A phenylalanine on one of the target's helices sits at the heart of this binding site, with the antibody's heavy-chain loops gathered around its ring. The target is an HTH luxR-type domain-containing protein from Eubacteriales. Every structure and binding effect described here is predicted by computer, not measured.

Target sequence: MLTRSEVVVSKSHYNEIANKYKLTKRERQLGFLKLAGFSNYRITQCYGISVMTVKKHFTHIYEKMFVHGRKEFVQLFEEEIKIV

Starting antibody Fv: VH: QVQLVQSGAEVKKPGSSVKVSCKASGGFSPFYTIHWVRQAPGQGLEWMGEIFDFINLIDYNQRFKGRVTITADESTSTAYMELSSLRSEDTAVYYCARGNYATTSGAMDIWGQGTLVTVSS VL: DIVMTQTPLSLSVTPGQPASISCRSSQSLLDENGNTYLHWYLQKPGQSPQLLIYEVSNRFSGVPDRFSGSGSGTDFTLKISRVEAEDVGVYYCMQLFGVQRTFGQGTKLEIK

In silico complex, binder last:
């Protein structure tokens, strides 16, 4: 499990993006774990919740951010963060 | 260039507490975690807990039953591990180690030098 | 908790000969994305542990190519193609699949 080596995420920058899309506290935590490459299974273990609940959280996150799945989700943060 | 530098050796009495520090020189990345791992004399490695400071997620080895508290101070790039109600069996070298989710899937790619804690009456 | 079992616990090797260390987990370390959270560490005498191999088979930066890892699911192997004097120490496998992280018991490698 690896994140892309070119992705640079500051705490303030991630929170700024999360605020833009109105992510809840839980959604911010889950979103960042997804960026760090955590599978849904590992996320269930971190929070003691079902895989179904994890999937529902990500459905809401993706709807809020206007993306279709993990690939677009990751790409959105790469575009928002990698400003040279 | 990143190093983890730990506080010095300590001698403690049973029933007291110890707090070990671990400073990351060279900075933090949001994808880093800090693990605490101990090693009693002549024994193997025992995982104590992990802090994912960026998202304030902390996990403990349940075998310590709330005797361990792990914290971090982002402003000083320093993590702390406090072990309370010390027993002679807690005599060990205590390591901090960086988990790296950016490159090595969370593996501990940088380790501190270790801190000897001796618990004796 | 996931139990990690190493065999052998002690290994005595003539310099230049190969060495092989087995690590078995009590459950699969493979996730739904195809990642396997098994890592290997070496602790040389008097030193802190150091990362050797991450995710079964990936050598960490600076690790000699005589070290290799293999395996899948629950059975993993660390191999040293030709043991050198500097390879002395204790080798640990570790899983990061469960939240409760666990190490194997360690395998002590000595030179005959």
């Amino acid at each position: 499990m690896l994140t892309r080596s070119e992705v640079v995420v500051s705490k303030s920058h991630y929170n700024e993006i999360a605020n833009k899309y109105k992510l809840t506290k839980r959604e911010r935590q889950l979103g960042f774990l997804k960026l760090a490459g955590f599978s849904n299974y590992r996320i269930t273990q971190c929070y003691g919740i079902s895989v179904m609940t994890v999937k529902k959280h990500f459905t809401h996150i993706y709807e809020k951010m206007f993306v279709h799945g993990r690939k677009e989700f990751v790409q959105l943060f790469e575009e928002e963060i990698k400003i040279v | 260039q990143v190093q983890l530098v730990q506080s010095g050796a300590e001698v403690k009495k049973p029933g007291s507490s110890v707090k070990v520090s671990c400073k990351a020189s060279g900075g933090f990345s949001p994808f880093y975690t800090i693990h605490w791992v101990r090693q009693a004399p002549g024994q193997g490695l025992e995982w104590m807990g992990e802090i994912f400071d960026f998202i304030n997620l902390i996990d403990y080895n349940q075998r310590f039953k709330g005797r361990v508290t792990i914290t971090a101070d982002e402003s000083t790039s320093t993590a702390y591990m406090e072990l309370s109600s010390l027993r002679s069996e807690d005599t060990a070298v205590y390591y901090c180690a960086r988990g790296n989710y950016a490159t090595t899937s969370g593996a501990m790619d940088i380790w501190g030098q270790g801190t000897l804690v001796t618990v004796s009456s | 908790d996931i139990v990690m079992t190493q065999t052998p616990l002690s290994l005595s090797v003539t310099p230049g000969q190969p060495a092989s260390i087995s690590c078995r987990s009590s459950q699969s370390l493979l996730d739904e994305n195809g990642n396997t959270y098994l890592h290997w560490y070496l602790q040389k005498p008097g030193q802190s542990p150091q990362l050797l191999i991450y995710e079964v088979s990936n050598r960490f930066s600076g690790v000699p190519d005589r070290f290799s890892g293999s395996g899948s699911g629950t059975d993993f192997t660390l191999k040293i193609s030709r043991v050198e004097a500097e390879d002395v120490g204790v080798y640990y496998c570790m899983q990061l699949f469960g939240v409760q992280r666990t190490f194997g018991q360690g395998t002590k490698l000595e030179i005959k």

Numbering is sequential along each chain. Binder residues carry a VH or VL prefix, and unprefixed residues belong to the target. That central phenylalanine is F32. Each mutant is built on the best design so far, the template, and compared with it.

## VH F31L

VH F31, in CDR-H1, rests against V7, V9, F32, L35 and A36. Can leucine do the same job?

The mutant ranks lower. Its position on the target is too uncertain to read contacts from, though leucine may simply be too small for this broad hydrophobic patch.

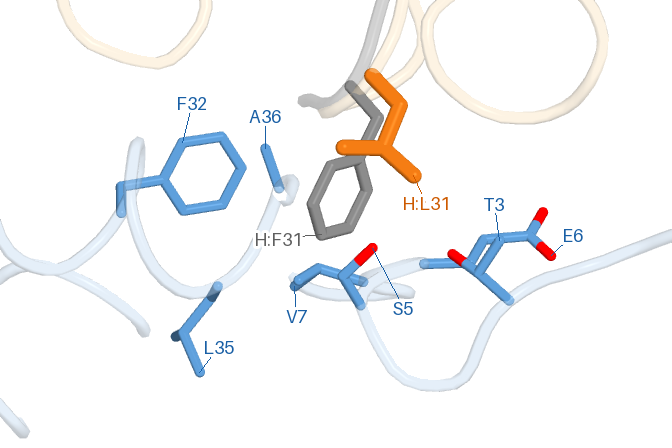
VH F31L near V7, F32, L35 and A36, with the old side chain gray, the new one orange and target residues blue. Only one of the repeated predictions is pictured each time, with dashes for its possible hydrogen bonds; the text goes by what most predictions agree on, which may be fewer bonds.

## VL Y37L

VL Y37, in CDR-L1, only grazes G37 and R42. What happens when it becomes leucine?

The result is a predicted gain, and VL Y37L joins the template. The leucine makes no lasting target contact, but VL N33 gains a hydrogen bond to the G37 backbone, while VH Y101 loses one to R42. Removing the ring may let CDR-L1 settle more comfortably against the target.

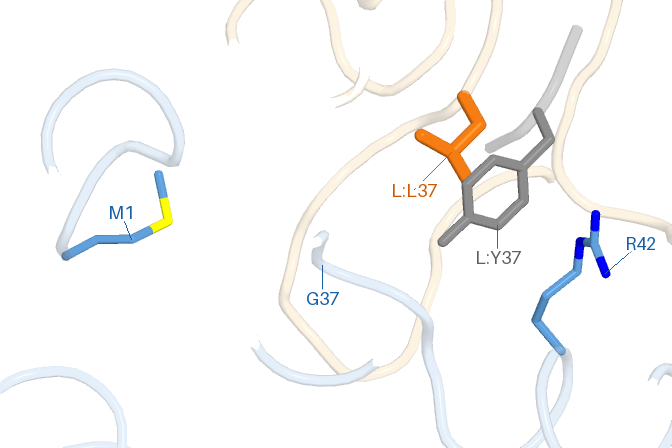
VL Y37L beside M1, G37 and R42.

## VH F31I

In the new template, VH F31 touches V8, V9, F32 and A36. Would isoleucine suit these neighbours?

The modelled interaction gets weaker. Isoleucine keeps only A36, probably because its shorter, branched side chain cannot span the patch.

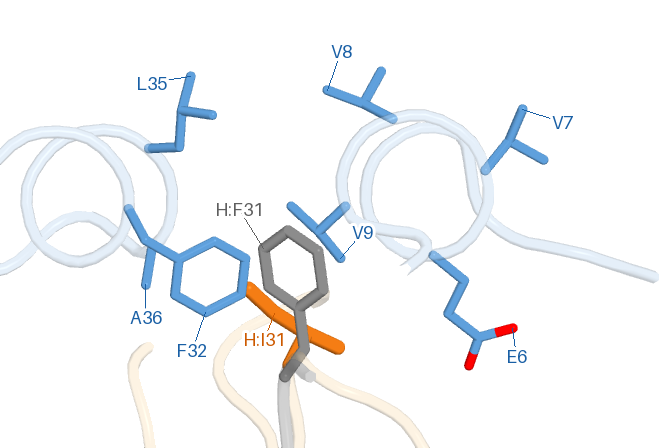
VH F31I with V8, V9, F32 and A36.

## VH F31L on the current template

With VL Y37L in place, can leucine take over the contacts VH F31 makes with V8, V9, F32 and A36?

It ranks lower here too. Leucine holds F32 and A36 but misses both valines, suggesting that the ring's reach matters as well as its hydrophobicity.

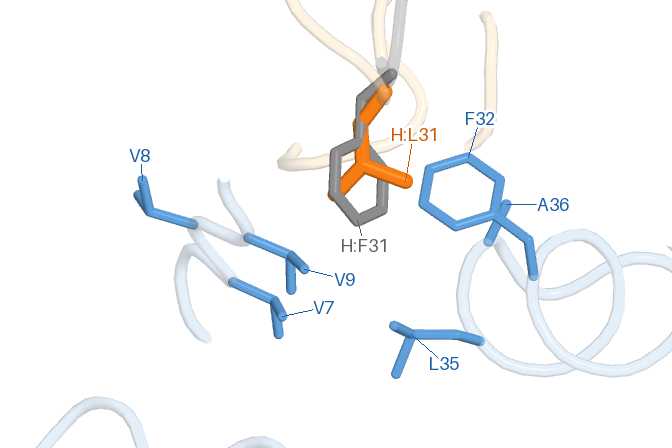
VH F31L among V8, V9, F32 and A36.

## VL N33H

VL N33, in CDR-L1, hydrogen-bonds to the backbone of G37 in a target loop. Histidine can also donate a hydrogen bond, so are the two interchangeable?

The predicted loss is large. Histidine lies against S39, and the G37 bond disappears. A backbone partner has little freedom to adjust, so asparagine's size and geometry probably matter.

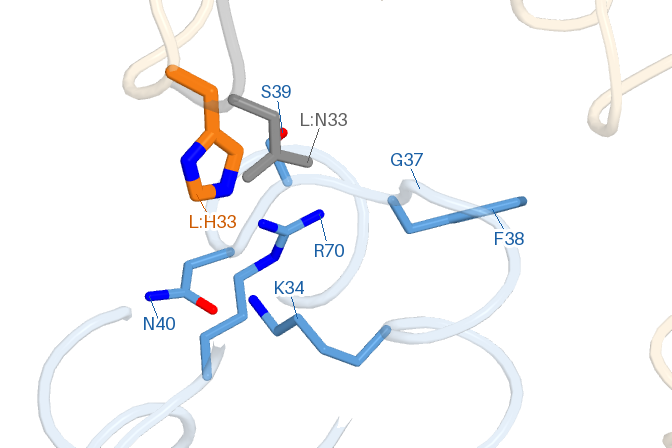
VL N33H alongside G37, F38, S39 and N40.

## VL F97Y

In CDR-L3, VL F97 leans on Y41. What does adding a hydroxyl do?

The ranking is essentially unchanged, and the template keeps phenylalanine. Tyrosine makes the same contact, so the shared ring seems to do the work.

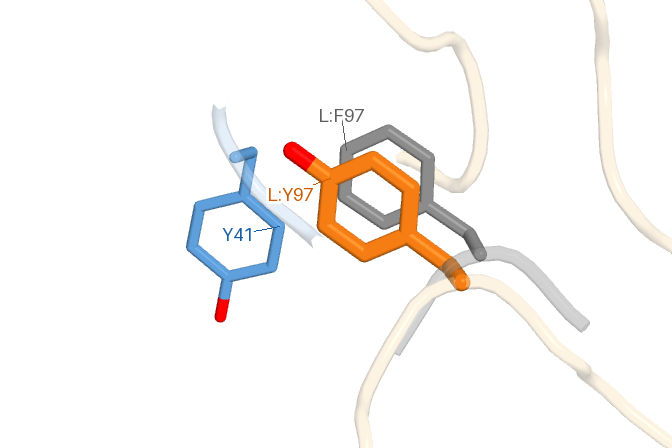
VL F97Y next to Y41.

## VH Y101F

VH Y101, in CDR-H3, sits against A36 and F38. Can it do without its hydroxyl?

This mutant ranks lower. Phenylalanine keeps F38 but loses A36. Elsewhere, VH P30 picks up V9 and VH F54 picks up S10, while VH I55 stops packing against Q29. The hydroxyl has no steady hydrogen bond to the target in this template, so it may instead help position the ring.

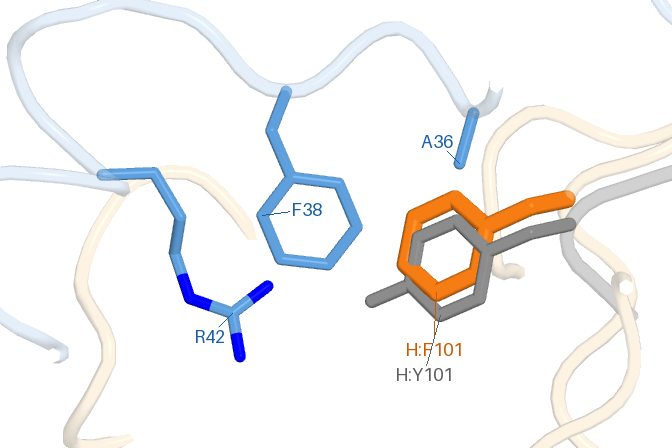
VH Y101F with A36, F38 and R42.

## VL E32W

VL E32, in CDR-L1, touches S39 and N40 and hydrogen-bonds to both the backbone and side chain of N40. How does tryptophan fare here?

The modelled interaction gets much weaker, and no reliable bound arrangement emerges. Tryptophan cannot accept hydrogen bonds as a carboxylate does, and its bulk may also crowd the site.

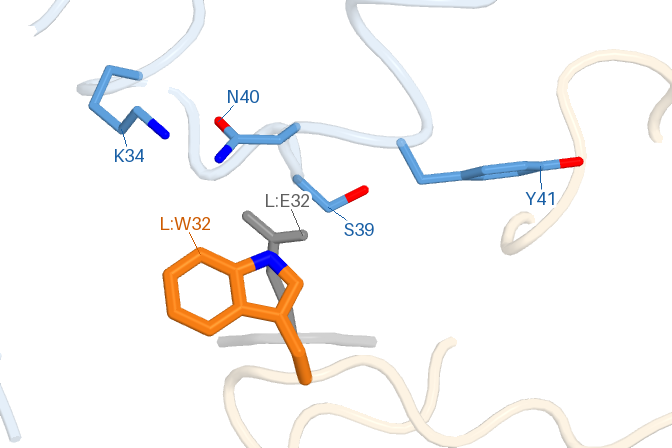
VL E32W laid onto the template's pose, near S39, N40 and Y41.

## VH E50Q

VH E50, in CDR-H2, forms a salt bridge with R42. Will glutamine, similar in shape but neutral, serve?

The swap brings a predicted loss. Glutamine only brushes R42, which suggests that the negative charge is what engages the arginine.

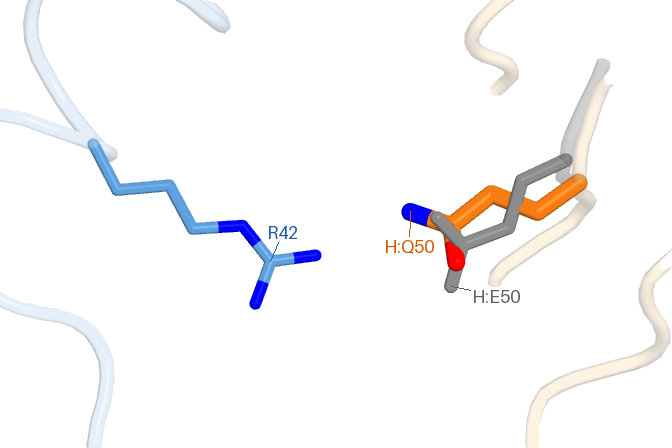
VH E50Q beside R42.

## VH I55Y

VH I55, in CDR-H2, nestles against Q29, F32 and L33. What would a larger, aromatic side chain do?

The mutant ranks far lower. Tyrosine keeps Q29 and F32 and reaches Y14 and R28, but gives up L33. Across the interface, VH Y101 regains its hydrogen bond to R42, while VL V99 loses contact with that arginine. The ring may fit poorly enough to shift the antibody, despite its new neighbours.

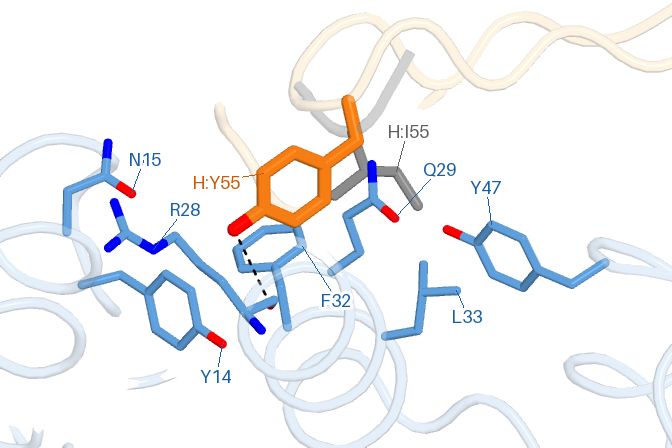
VH I55Y among Y14, R28, Q29, F32 and L33.

## VH I55L

Leucine matches VH I55 in size. Can it fill the same space against Q29, F32 and L33?

The modelled interaction weakens. Leucine retains F32 and L33 but loses Q29. Together with the tyrosine result, this hints that isoleucine's particular branching fits the helix surface.

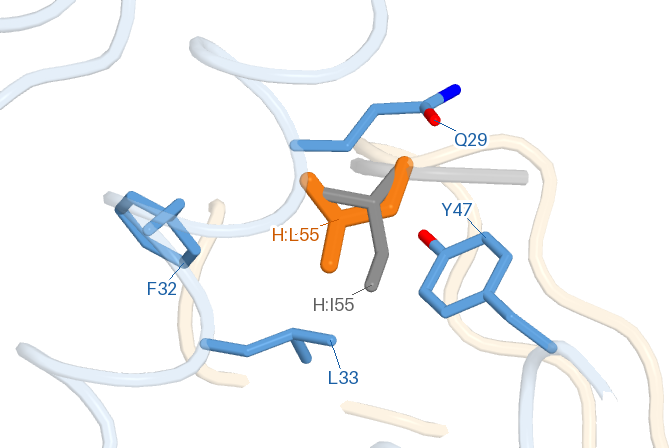
VH I55L against Q29, F32 and L33.

## VL E32A

What if VL E32, with its S39 contact and hydrogen bonds to N40, is trimmed to alanine?

A predicted loss follows. Alanine just skims S39 and the N40 bonds vanish, although VH P30 gains contact with V9. Both replacements tried here remove the carboxylate, a likely shared cost, and tryptophan's bulk may explain its steeper drop.

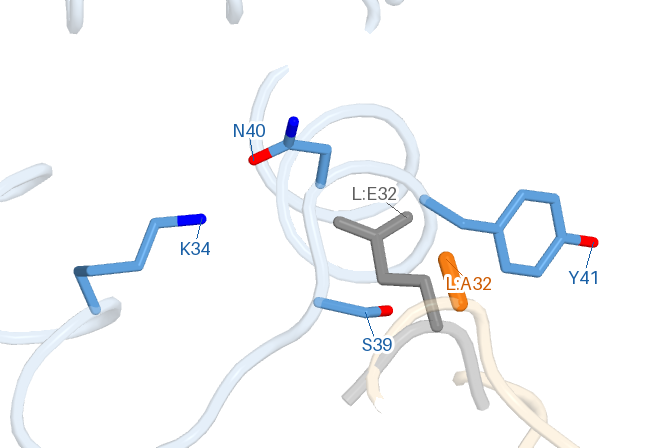
VL E32A near S39, N40 and Y41.

## VL G98D

VL G98, in CDR-L3, has no consistent contact with the target. What comes of giving it an aspartate side chain?

The modelled interaction gets stronger, and VL G98D is carried forward. Aspartate hydrogen-bonds to Y41 and Q45, one turn apart on a helix. VH E50 loses its salt bridge to R42, but the new bonds appear to outweigh that cost.

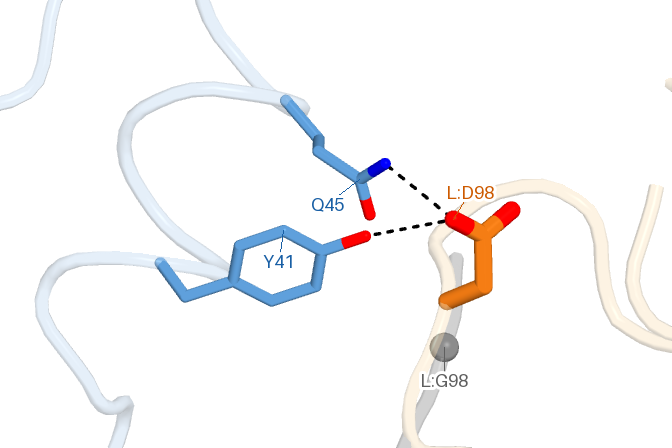
VL G98D with Y41 and Q45.

## VH N56E

VH N56, in CDR-H2, makes no stable target contact. Does glutamate change anything?

This mutant ranks higher and becomes the template. Glutamate forms a salt bridge with K25, probably because it supplies both the extra reach and the complementary charge.

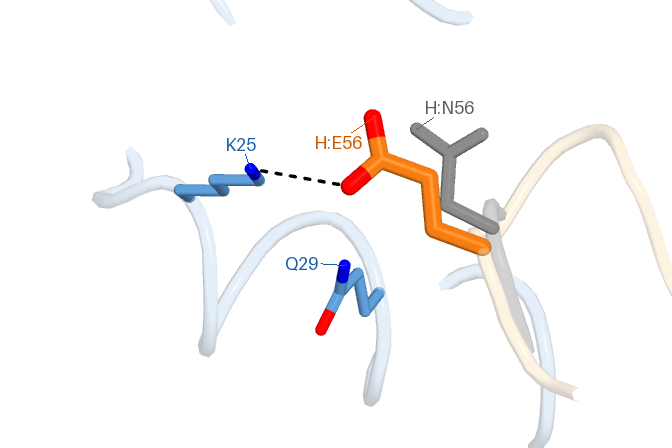
VH N56E near K25 and Q29.

## VH S105F

VH S105, in CDR-H3, hydrogen-bonds to R4. How does phenylalanine compare?

The two rank about level, so serine stays. The ring lies against R4, apparently trading a hydrogen bond for packing of similar value.

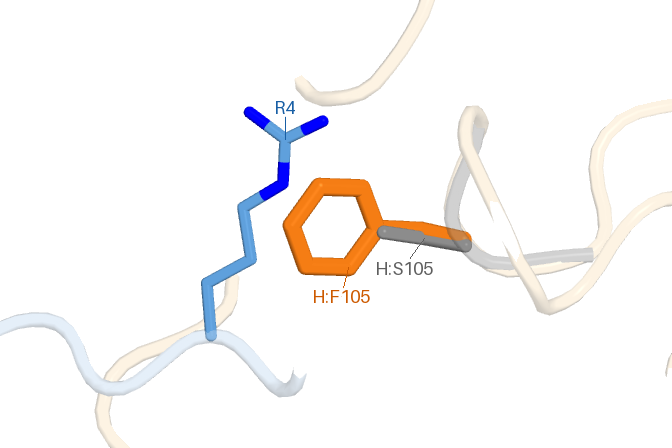
VH S105F beside R4.

## VH F54W

VH F54, in CDR-H2, contacts K11, Y14 and F32. What does tryptophan's larger ring system bring?

It brings a predicted loss, and phenylalanine stays. Tryptophan touches the same residues, so the contacts alone do not explain the difference.

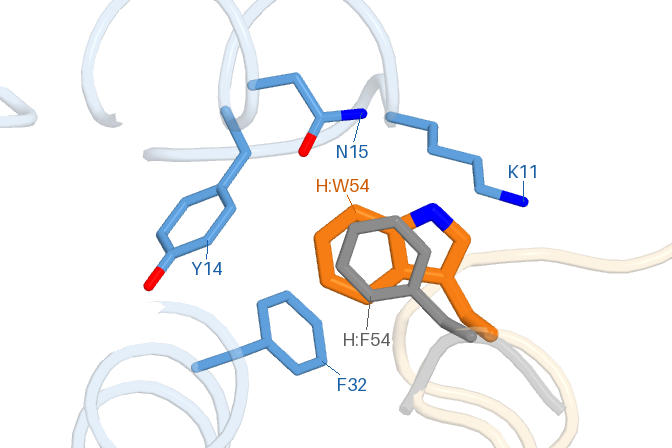
VH F54W with K11, Y14, N15 and F32.

## What this target wants

The best design carries VL Y37L + VL G98D + VH N56E. It ranks far higher than the start, and its interface is predicted with confidence.

Final sequence: VH: QVQLVQSGAEVKKPGSSVKVSCKASGGFSPFYTIHWVRQAPGQGLEWMGEIFDFIELIDYNQRFKGRVTITADESTSTAYMELSSLRSEDTAVYYCARGNYATTSGAMDIWGQGTLVTVSS VL: DIVMTQTPLSLSVTPGQPASISCRSSQSLLDENGNTLLHWYLQKPGQSPQLLIYEVSNRFSGVPDRFSGSGSGTDFTLKISRVEAEDVGVYYCMQLFDVQRTFGQGTKLEIK

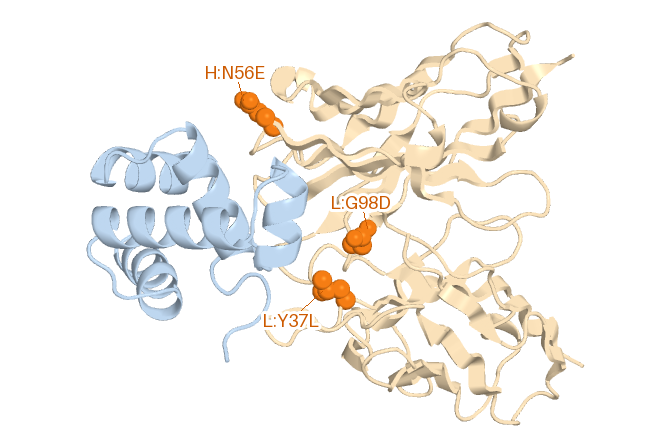
The final complex, with the target pale blue, the binder pale orange and side chains that differ from the start as orange spheres.

The predictions favor a closely fitted hydrophobic core around F32, L33, A36 and F38. That means phenylalanine at VH 31 and VH 54, isoleucine at VH 55 and tyrosine at VH 101. VH P30 and VH F52 also line this core, though neither is varied here.

Around it, they favor polar side chains with specific partners: VL N33 for the G37 backbone, VL E32 for N40, VL D98 for Y41 and Q45, and VH E56 for K25. Acids suit the target's basic rim, and the final model also pairs VH D59 with R42, VH E74 with K11 and VL E55 with R4. Leucine is preferred to tyrosine at VL 37, probably for an indirect reason, while VL 97 tolerates tyrosine and VH 105 tolerates phenylalanine.

The predictions argue against reshaping the core side chains, even conservatively, and against removing the charge of an acid that is engaging the target. They count most heavily against larger rings at VL 32, VL 33 and VH 55.